User: How does this starting minibinder sit on its target, a HAD family hydrolase from Brevibacillus?

Target: MIKALVFDFDGTILDTEWTLYQSFKEIYESYGVILPIDLWSQGVGSELVFDPFAHLEELTQAPVDRVATEDRWLNRHREMLQTTDLRPGVRDYLEVARSHGLKIGLASSSPRSWVEPHLKKYGIRDYFSCIFTKDDVLQVKPDPELYTKTLSCLGVRPHEAIAVEDSVTGAIAAKAAGMYCIITPHELSRQHAFTEYDVRLESLAERRLEQVLEGFK

Starting design: SGFFRRFTERLFARAHERYPDEELEELYDEAMRRLDDGDDKGSVFAKSFDLIEDYLYNDDFDR

The two are predicted to dock like this:
Amino acid sequence: MIKALVFDFDGTILDTEWTLYQSFKEIYESYGVILPIDLWSQGVGSELVFDPFAHLEELTQAPVDRVATEDRWLNRHREMLQTTDLRPGVRDYLEVARSHGLKIGLASSSPRSWVEPHLKKYGIRDYFSCIFTKDDVLQVKPDPELYTKTLSCLGVRPHEAIAVEDSVTGAIAAKAAGMYCIITPHELSRQHAFTEYDVRLESLAERRLEQVLEGFK
Amino acid sequence: SGFFRRFTERLFARAHERYPDEELEELYDEAMRRLDDGDDKGSVFAKSFDLIEDYLYNDDFDR
């Protein structure tokens, strides 16, 4: 019987990286050119391997007014963030889980100083009775330590809990902890090869929590 | 430094100029630590922007 949900944060609860890509994509389109998602994905992981505004100058073969374009980009990014909410279905899962007496934890490879303010900003901090972050472990995902510590704090056994993840390394960590795992890949992660999970959804809005719980009896 | 690092530093500088406080300084220190550790530079920028938006744009921001 499922007694707990444990959420990943980055890309699972909130996806600000997609908004960032969309903001640059819109700027490129205003110059009549395309920002390929593949190029973007290559540039974000370690260091942006290209300067977007120099790249625009190359594509248009003309100087870009960098001050004006930076201002347009930052304004568009801000506007998109103002309409950004939690990923679809996350609020419903939190509310339904609480109403069903499920314990709710969070296990994040990000530091607490990032996680806590975001949870407060989106009004969801009070759902989480146990929060474990990079600060609390020796090894982050794919090591299971984040998940095993969260389960211990919640007082549940691994097979009594479902992890919600968006990443390959996070899914590996959850399964290594002995948990059930739902993956919800997003636009930037869906091309990855997921081999460790129990359920794959496009988002939590695809399937009501009650239906998910029936599948894990 | 790289594109996203320069913009992250600029955002925090603008925020500090408008509304200096201890919480903002803690967020800045963490952002720089993540960048120094080799974290995804775009992710650090996007999360920083999201957290400090009120410092940057809210004239009535009350910390």

Reply: Helix 1 of the binder lays F3, F4 and F7 on a largely hydrophobic patch that includes target L20, F24, W40, F53 and W73. Helix 2 rests near target P111 and W114. Helix 3 contributes the rings of F45 and F49, along with polar side chains that meet target D10, E17, R78 and K121. None of these binders has been made or assayed, so every structure and binding effect is a prediction.

User: Do R to S at position 10 and D to S at position 40 make it a weaker binder?

Reply: Not weaker, just about equivalent in the prediction. Binder position 10 loses its salt bridge to target E70. In the binder's loop, S40 still touches target G45 and hydrogen bonds to the backbone of V44. The salt bridge seems dispensable, unless the other mutation compensates. The starting design remains the incumbent, the best so far, on which the next step builds.

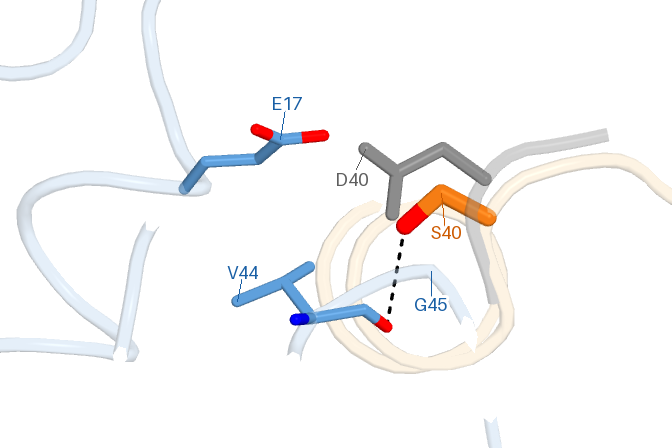
D to S at position 40, with the old side chain gray, the new one orange, and target E17, V44 and G45 blue. Throughout, dashed lines are the polar contacts of just the one model drawn; some don't hold up in repeat predictions, and the text doesn't count them.

User: Is binding impaired by D to S at position 40 with D to Y at position 50?

Reply: No, predicted binding is roughly preserved. Binder D50 hydrogen bonds to target H118 and Y122 and pairs with K121, whereas tyrosine simply leans on H118. Binder S40 touches target G45, and binder K41 gains a salt bridge to target E47, which may offset the lost bonds. Neither mutation is kept.

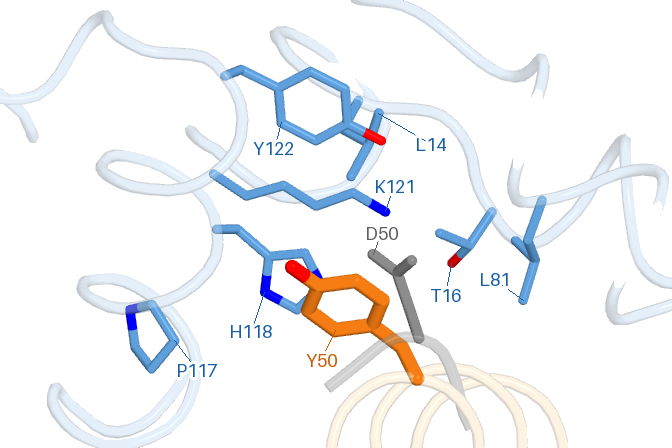
D to Y at position 50, among target T16, H118, K121 and Y122.

User: With R to A at position 14, does the variant hold on as well as before?

Reply: No, it is predicted to hold on far less well, with no reliable placement. Binder R14 only grazes target L74, so the contacts do not explain this. The incumbent stands.

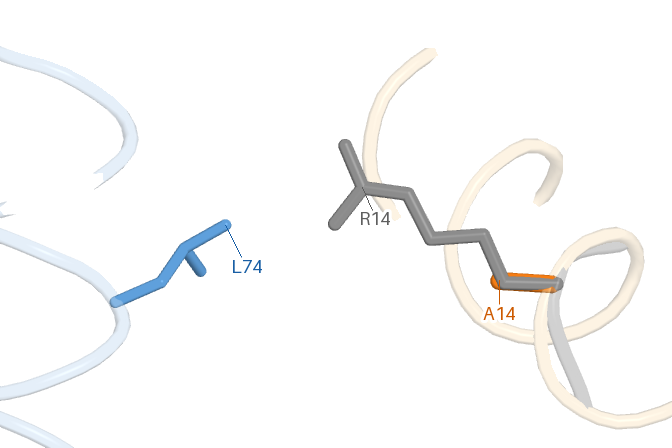
R to A at position 14, overlaid on the incumbent's pose near target L74.

User: Does F to R at position 3 weaken the binder?

Reply: Yes, it is modelled as far weaker. Binder F3 nestles among target F24, P52, F53 and W73, while the arginine variant finds no convincing pose. A charged group probably suits that nonpolar cluster poorly, and F3 stays.

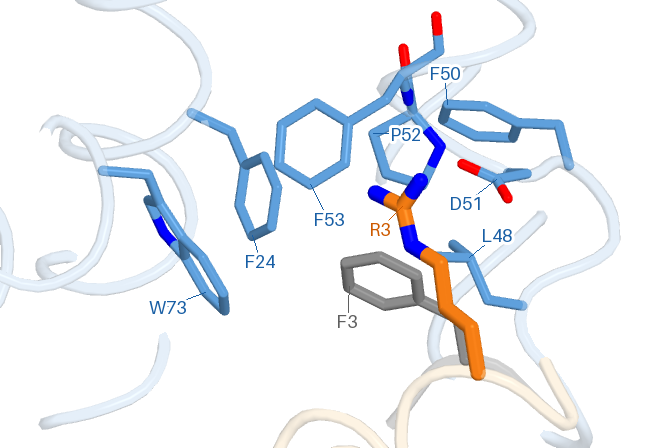
F to R at position 3, overlaid on the incumbent's pose by target F24, P52, F53 and W73.

User: Is binding impaired by F to R at position 7 with K to Q at position 47?

Reply: Not at all; predicted binding is enhanced. Binder R7 keeps the phenylalanine's contacts with target E70 and W73, drops L74 and adds a salt bridge to E70. Binder Q47 trades lysine's salt bridge with target D10 for hydrogen bonds to D10 and W114. Both plausibly match their polar neighbours, but neither can take sole credit. This variant becomes the incumbent.

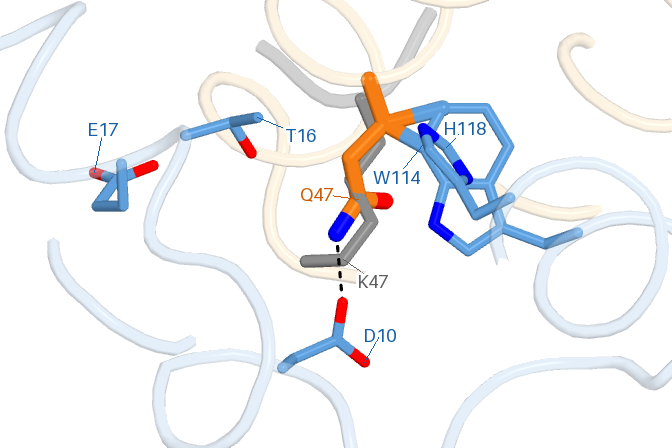
K to Q at position 47, beside target D10, W114 and H118.

User: Does it still hold on as well with D to Y at position 40?

Reply: No, its computed hold is much poorer, and no dependable pose emerges. Binder D40 lies against target V44 and G45 and bonds to the G45 backbone. Since serine is tolerated here, the likelier problem is tyrosine's bulk rather than the lost charge. The mutation is dropped.

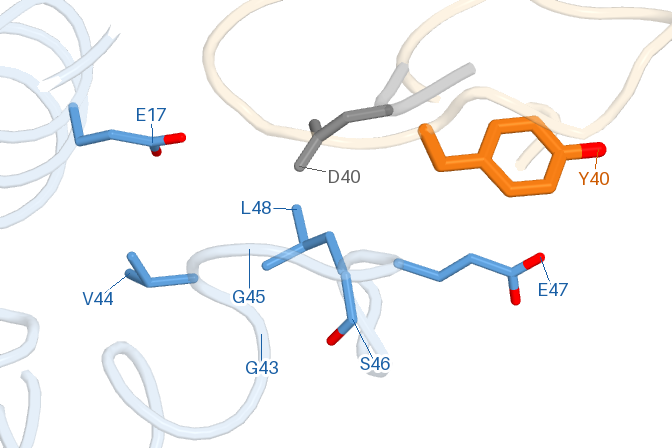
D to Y at position 40, along target V44, G45 and S46.

User: Do R to Y at position 7 and G to K at position 42 make a weaker binder?

Reply: Not weaker; the prediction is about level. Binder Y7 replaces the salt bridge to target E70 with a hydrogen bond. Binder K42 reaches target E17, W40 and L48, where glycine makes hardly any contact, but binder S43 loses a hydrogen bond to target E17. Gains and losses may cancel, and the incumbent is unchanged.

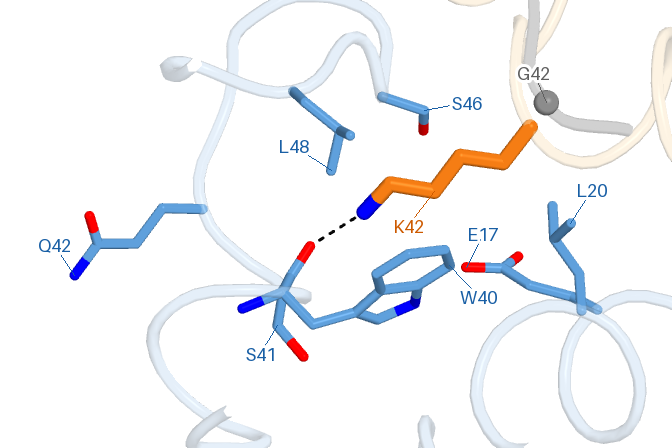
G to K at position 42, near target E17, W40 and L48.

User: Is binding impaired by S to E at position 43 with Q to D at position 47?

Reply: Yes, severely in the prediction, which cannot place this variant with confidence. Binder S43 hydrogen bonds to target E17, and binder Q47 to target D10 and W114. New carboxylates would probably be repelled by those acids, though this step cannot apportion the blame. Both are discarded.

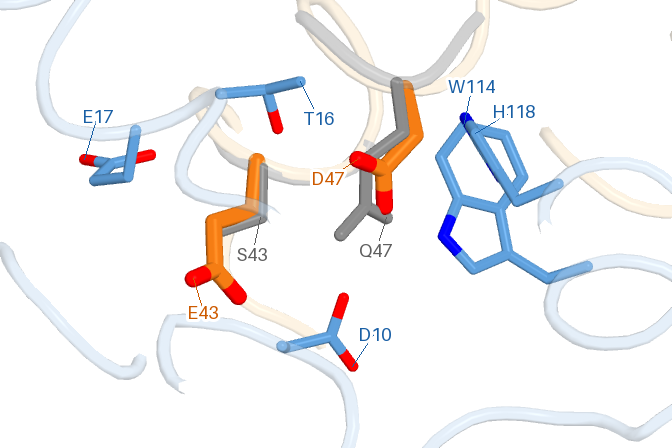
S to E at position 43 and Q to D at position 47, overlaid on the incumbent's pose near target D10, E17 and W114.

User: With Q to V at position 47 and F to Y at position 49, does it hold on as well?

Reply: No, it is expected to hold on far less well, and its pose is uncertain. Valine cannot make glutamine's hydrogen bonds to target D10 and W114. Binder F49 sits against target H77, R78 and L81, where an added hydroxyl might not fit. Either could be responsible, and neither is kept.

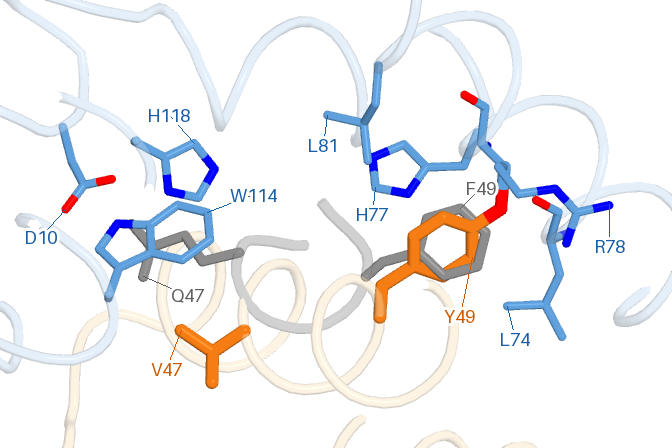
Q to V at position 47 and F to Y at position 49, with target D10, H77, R78, L81 and W114.

User: Do F to E at position 3 and R to Y at position 7 weaken it?

Reply: Yes, it is predicted to be far weaker, without a settled pose. Tyrosine gives up the salt bridge to target E70, but is tolerated in an earlier step. Suspicion therefore falls on placing an acid where binder F3 meets target F53 and W73. The incumbent stays.

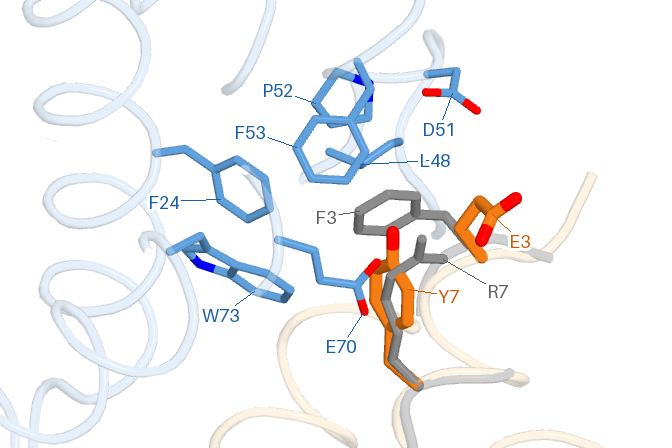
F to E at position 3 and R to Y at position 7, overlaid on the incumbent's pose by target F53, E70 and W73.

User: Is binding impaired by F to L at position 45?

Reply: Yes, modelled binding is greatly impaired, and no trustworthy pose remains. Binder F45 spans target L20 and W73. Leucine is also hydrophobic, so the ring's reach or flat shape seems to matter. F45 is retained.

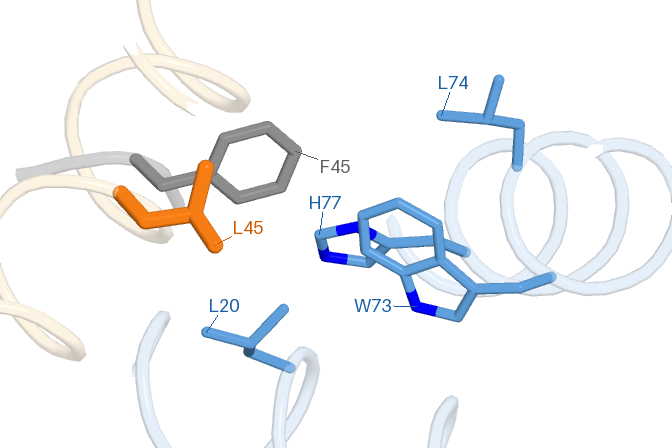
F to L at position 45, beside target L20, W73 and L74.

User: Does the variant with S to R at position 43 hold on as well as before?

Reply: Yes, and even better, by prediction. Serine hydrogen bonds to target E17, whereas arginine forms a salt bridge with it and also reaches target D10. A long, positive side chain appears to suit this acidic spot. Binder Q47 also gains a hydrogen bond to target S110, though binder D50 loses its salt bridge to target K121. This is the new incumbent.

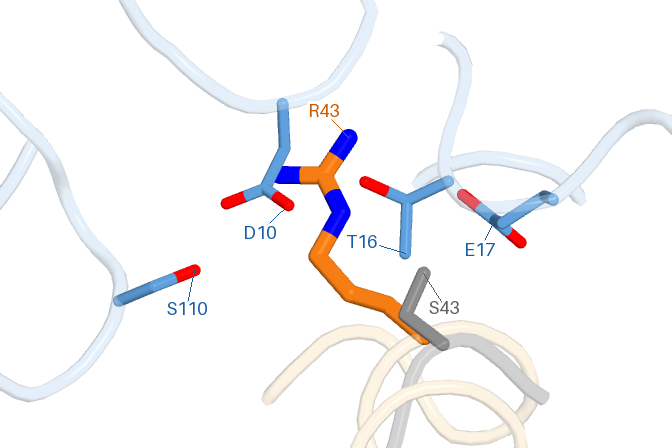
S to R at position 43, near target D10, E17 and S110.

User: Do D to S at position 40 and G to M at position 42 make it weaker?

Reply: Not weaker; it is predicted to be stronger, in fact. Where glycine scarcely reaches the target, binder M42 lies against target E17, W40, G43 and V44, and its backbone bonds to that of S46. Binder S40 removes a negative charge near target E17 and bonds to the backbone of S46 instead of G45. Both the added packing and the eased repulsion may help, and both mutations join the incumbent.

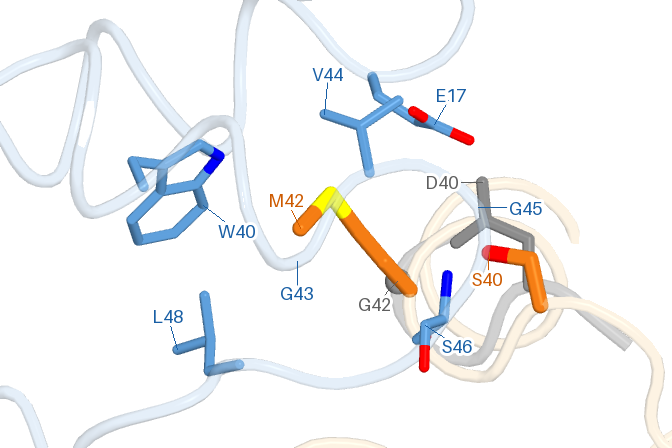
D to S at position 40 and G to M at position 42, among target E17, W40, G45 and S46.

User: Is binding impaired by F to I at position 45 with F to D at position 49?

Reply: Yes, heavily in the model, and the binder shifts. Binder I45 touches target W73 and L74 but loses L20. Binder D49 forms a salt bridge with target R78 but gives up the ring's contacts with H77 and L81. The charge pair apparently cannot replace the aromatic packing, so the incumbent stands.

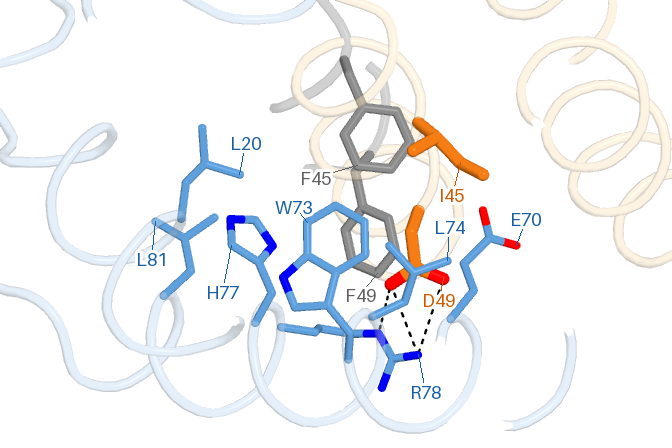
F to I at position 45 and F to D at position 49, with target L20, W73, L74, R78 and L81.

User: With F to Y at position 3 and F to A at position 49, does it hold on as well?

Reply: No, its predicted hold is far poorer, and the pose moves. Binder Y3 hydrogen bonds to target E70 and keeps F53, but leaves L48, P52 and W73. Binder A49 reaches only target L74. The hydroxyl, the missing ring or both may drive the shift, and neither mutation is kept.

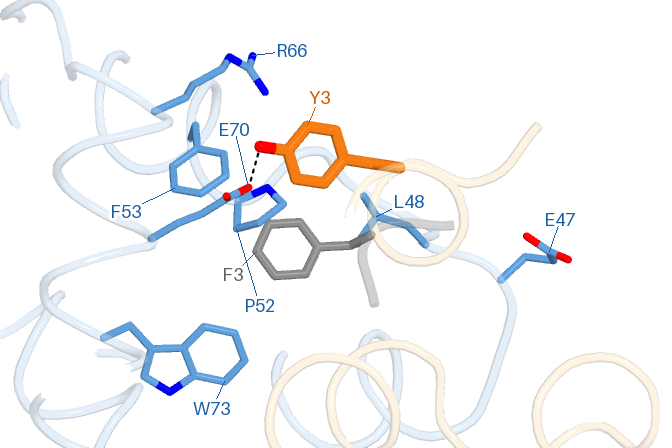
F to Y at position 3, near target P52, F53, E70 and W73.

User: Which design ranks best overall?

Reply: The one carrying R7, S40, M42, R43 and Q47. It is predicted to bind far better than the start, with a confidently modelled interface.

Final design: SGFFRRRTERLFARAHERYPDEELEELYDEAMRRLDDGDSKMRVFAQSFDLIEDYLYNDDFDR

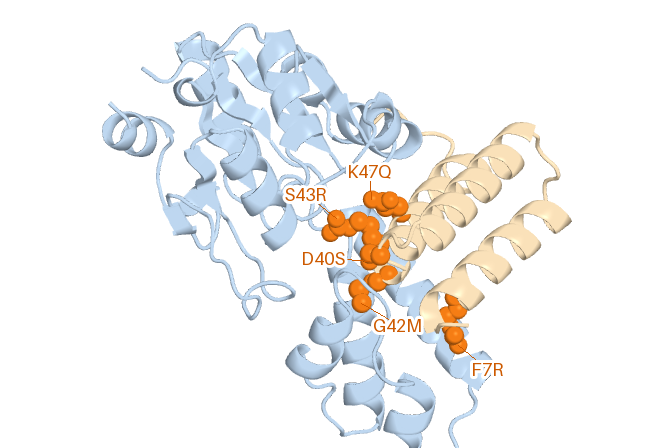
The final complex, with the target pale blue, the binder pale orange, and side chains that differ from the start as orange spheres.

User: What does this target want from a binder?

Reply: The predictions favor phenylalanine at binder positions 3, 45 and 49, facing target F53 and W73, L20 and L74, and H77 and L81 respectively. Position 49 changes only alongside other mutations, so its case is less direct.

They also favor arginine at binder position 43, beside target D10 and E17. Paired mutations support arginine at 7 facing target E70, a hydrogen-bonding glutamine at 47, a small serine at 40, and methionine at 42 against target W40.

On the binder, they argue against charge at 3, a bulky ring at 40, acids at 43 and 47 together, aliphatic replacements at 45, and alanine in place of R14, despite its marginal contact.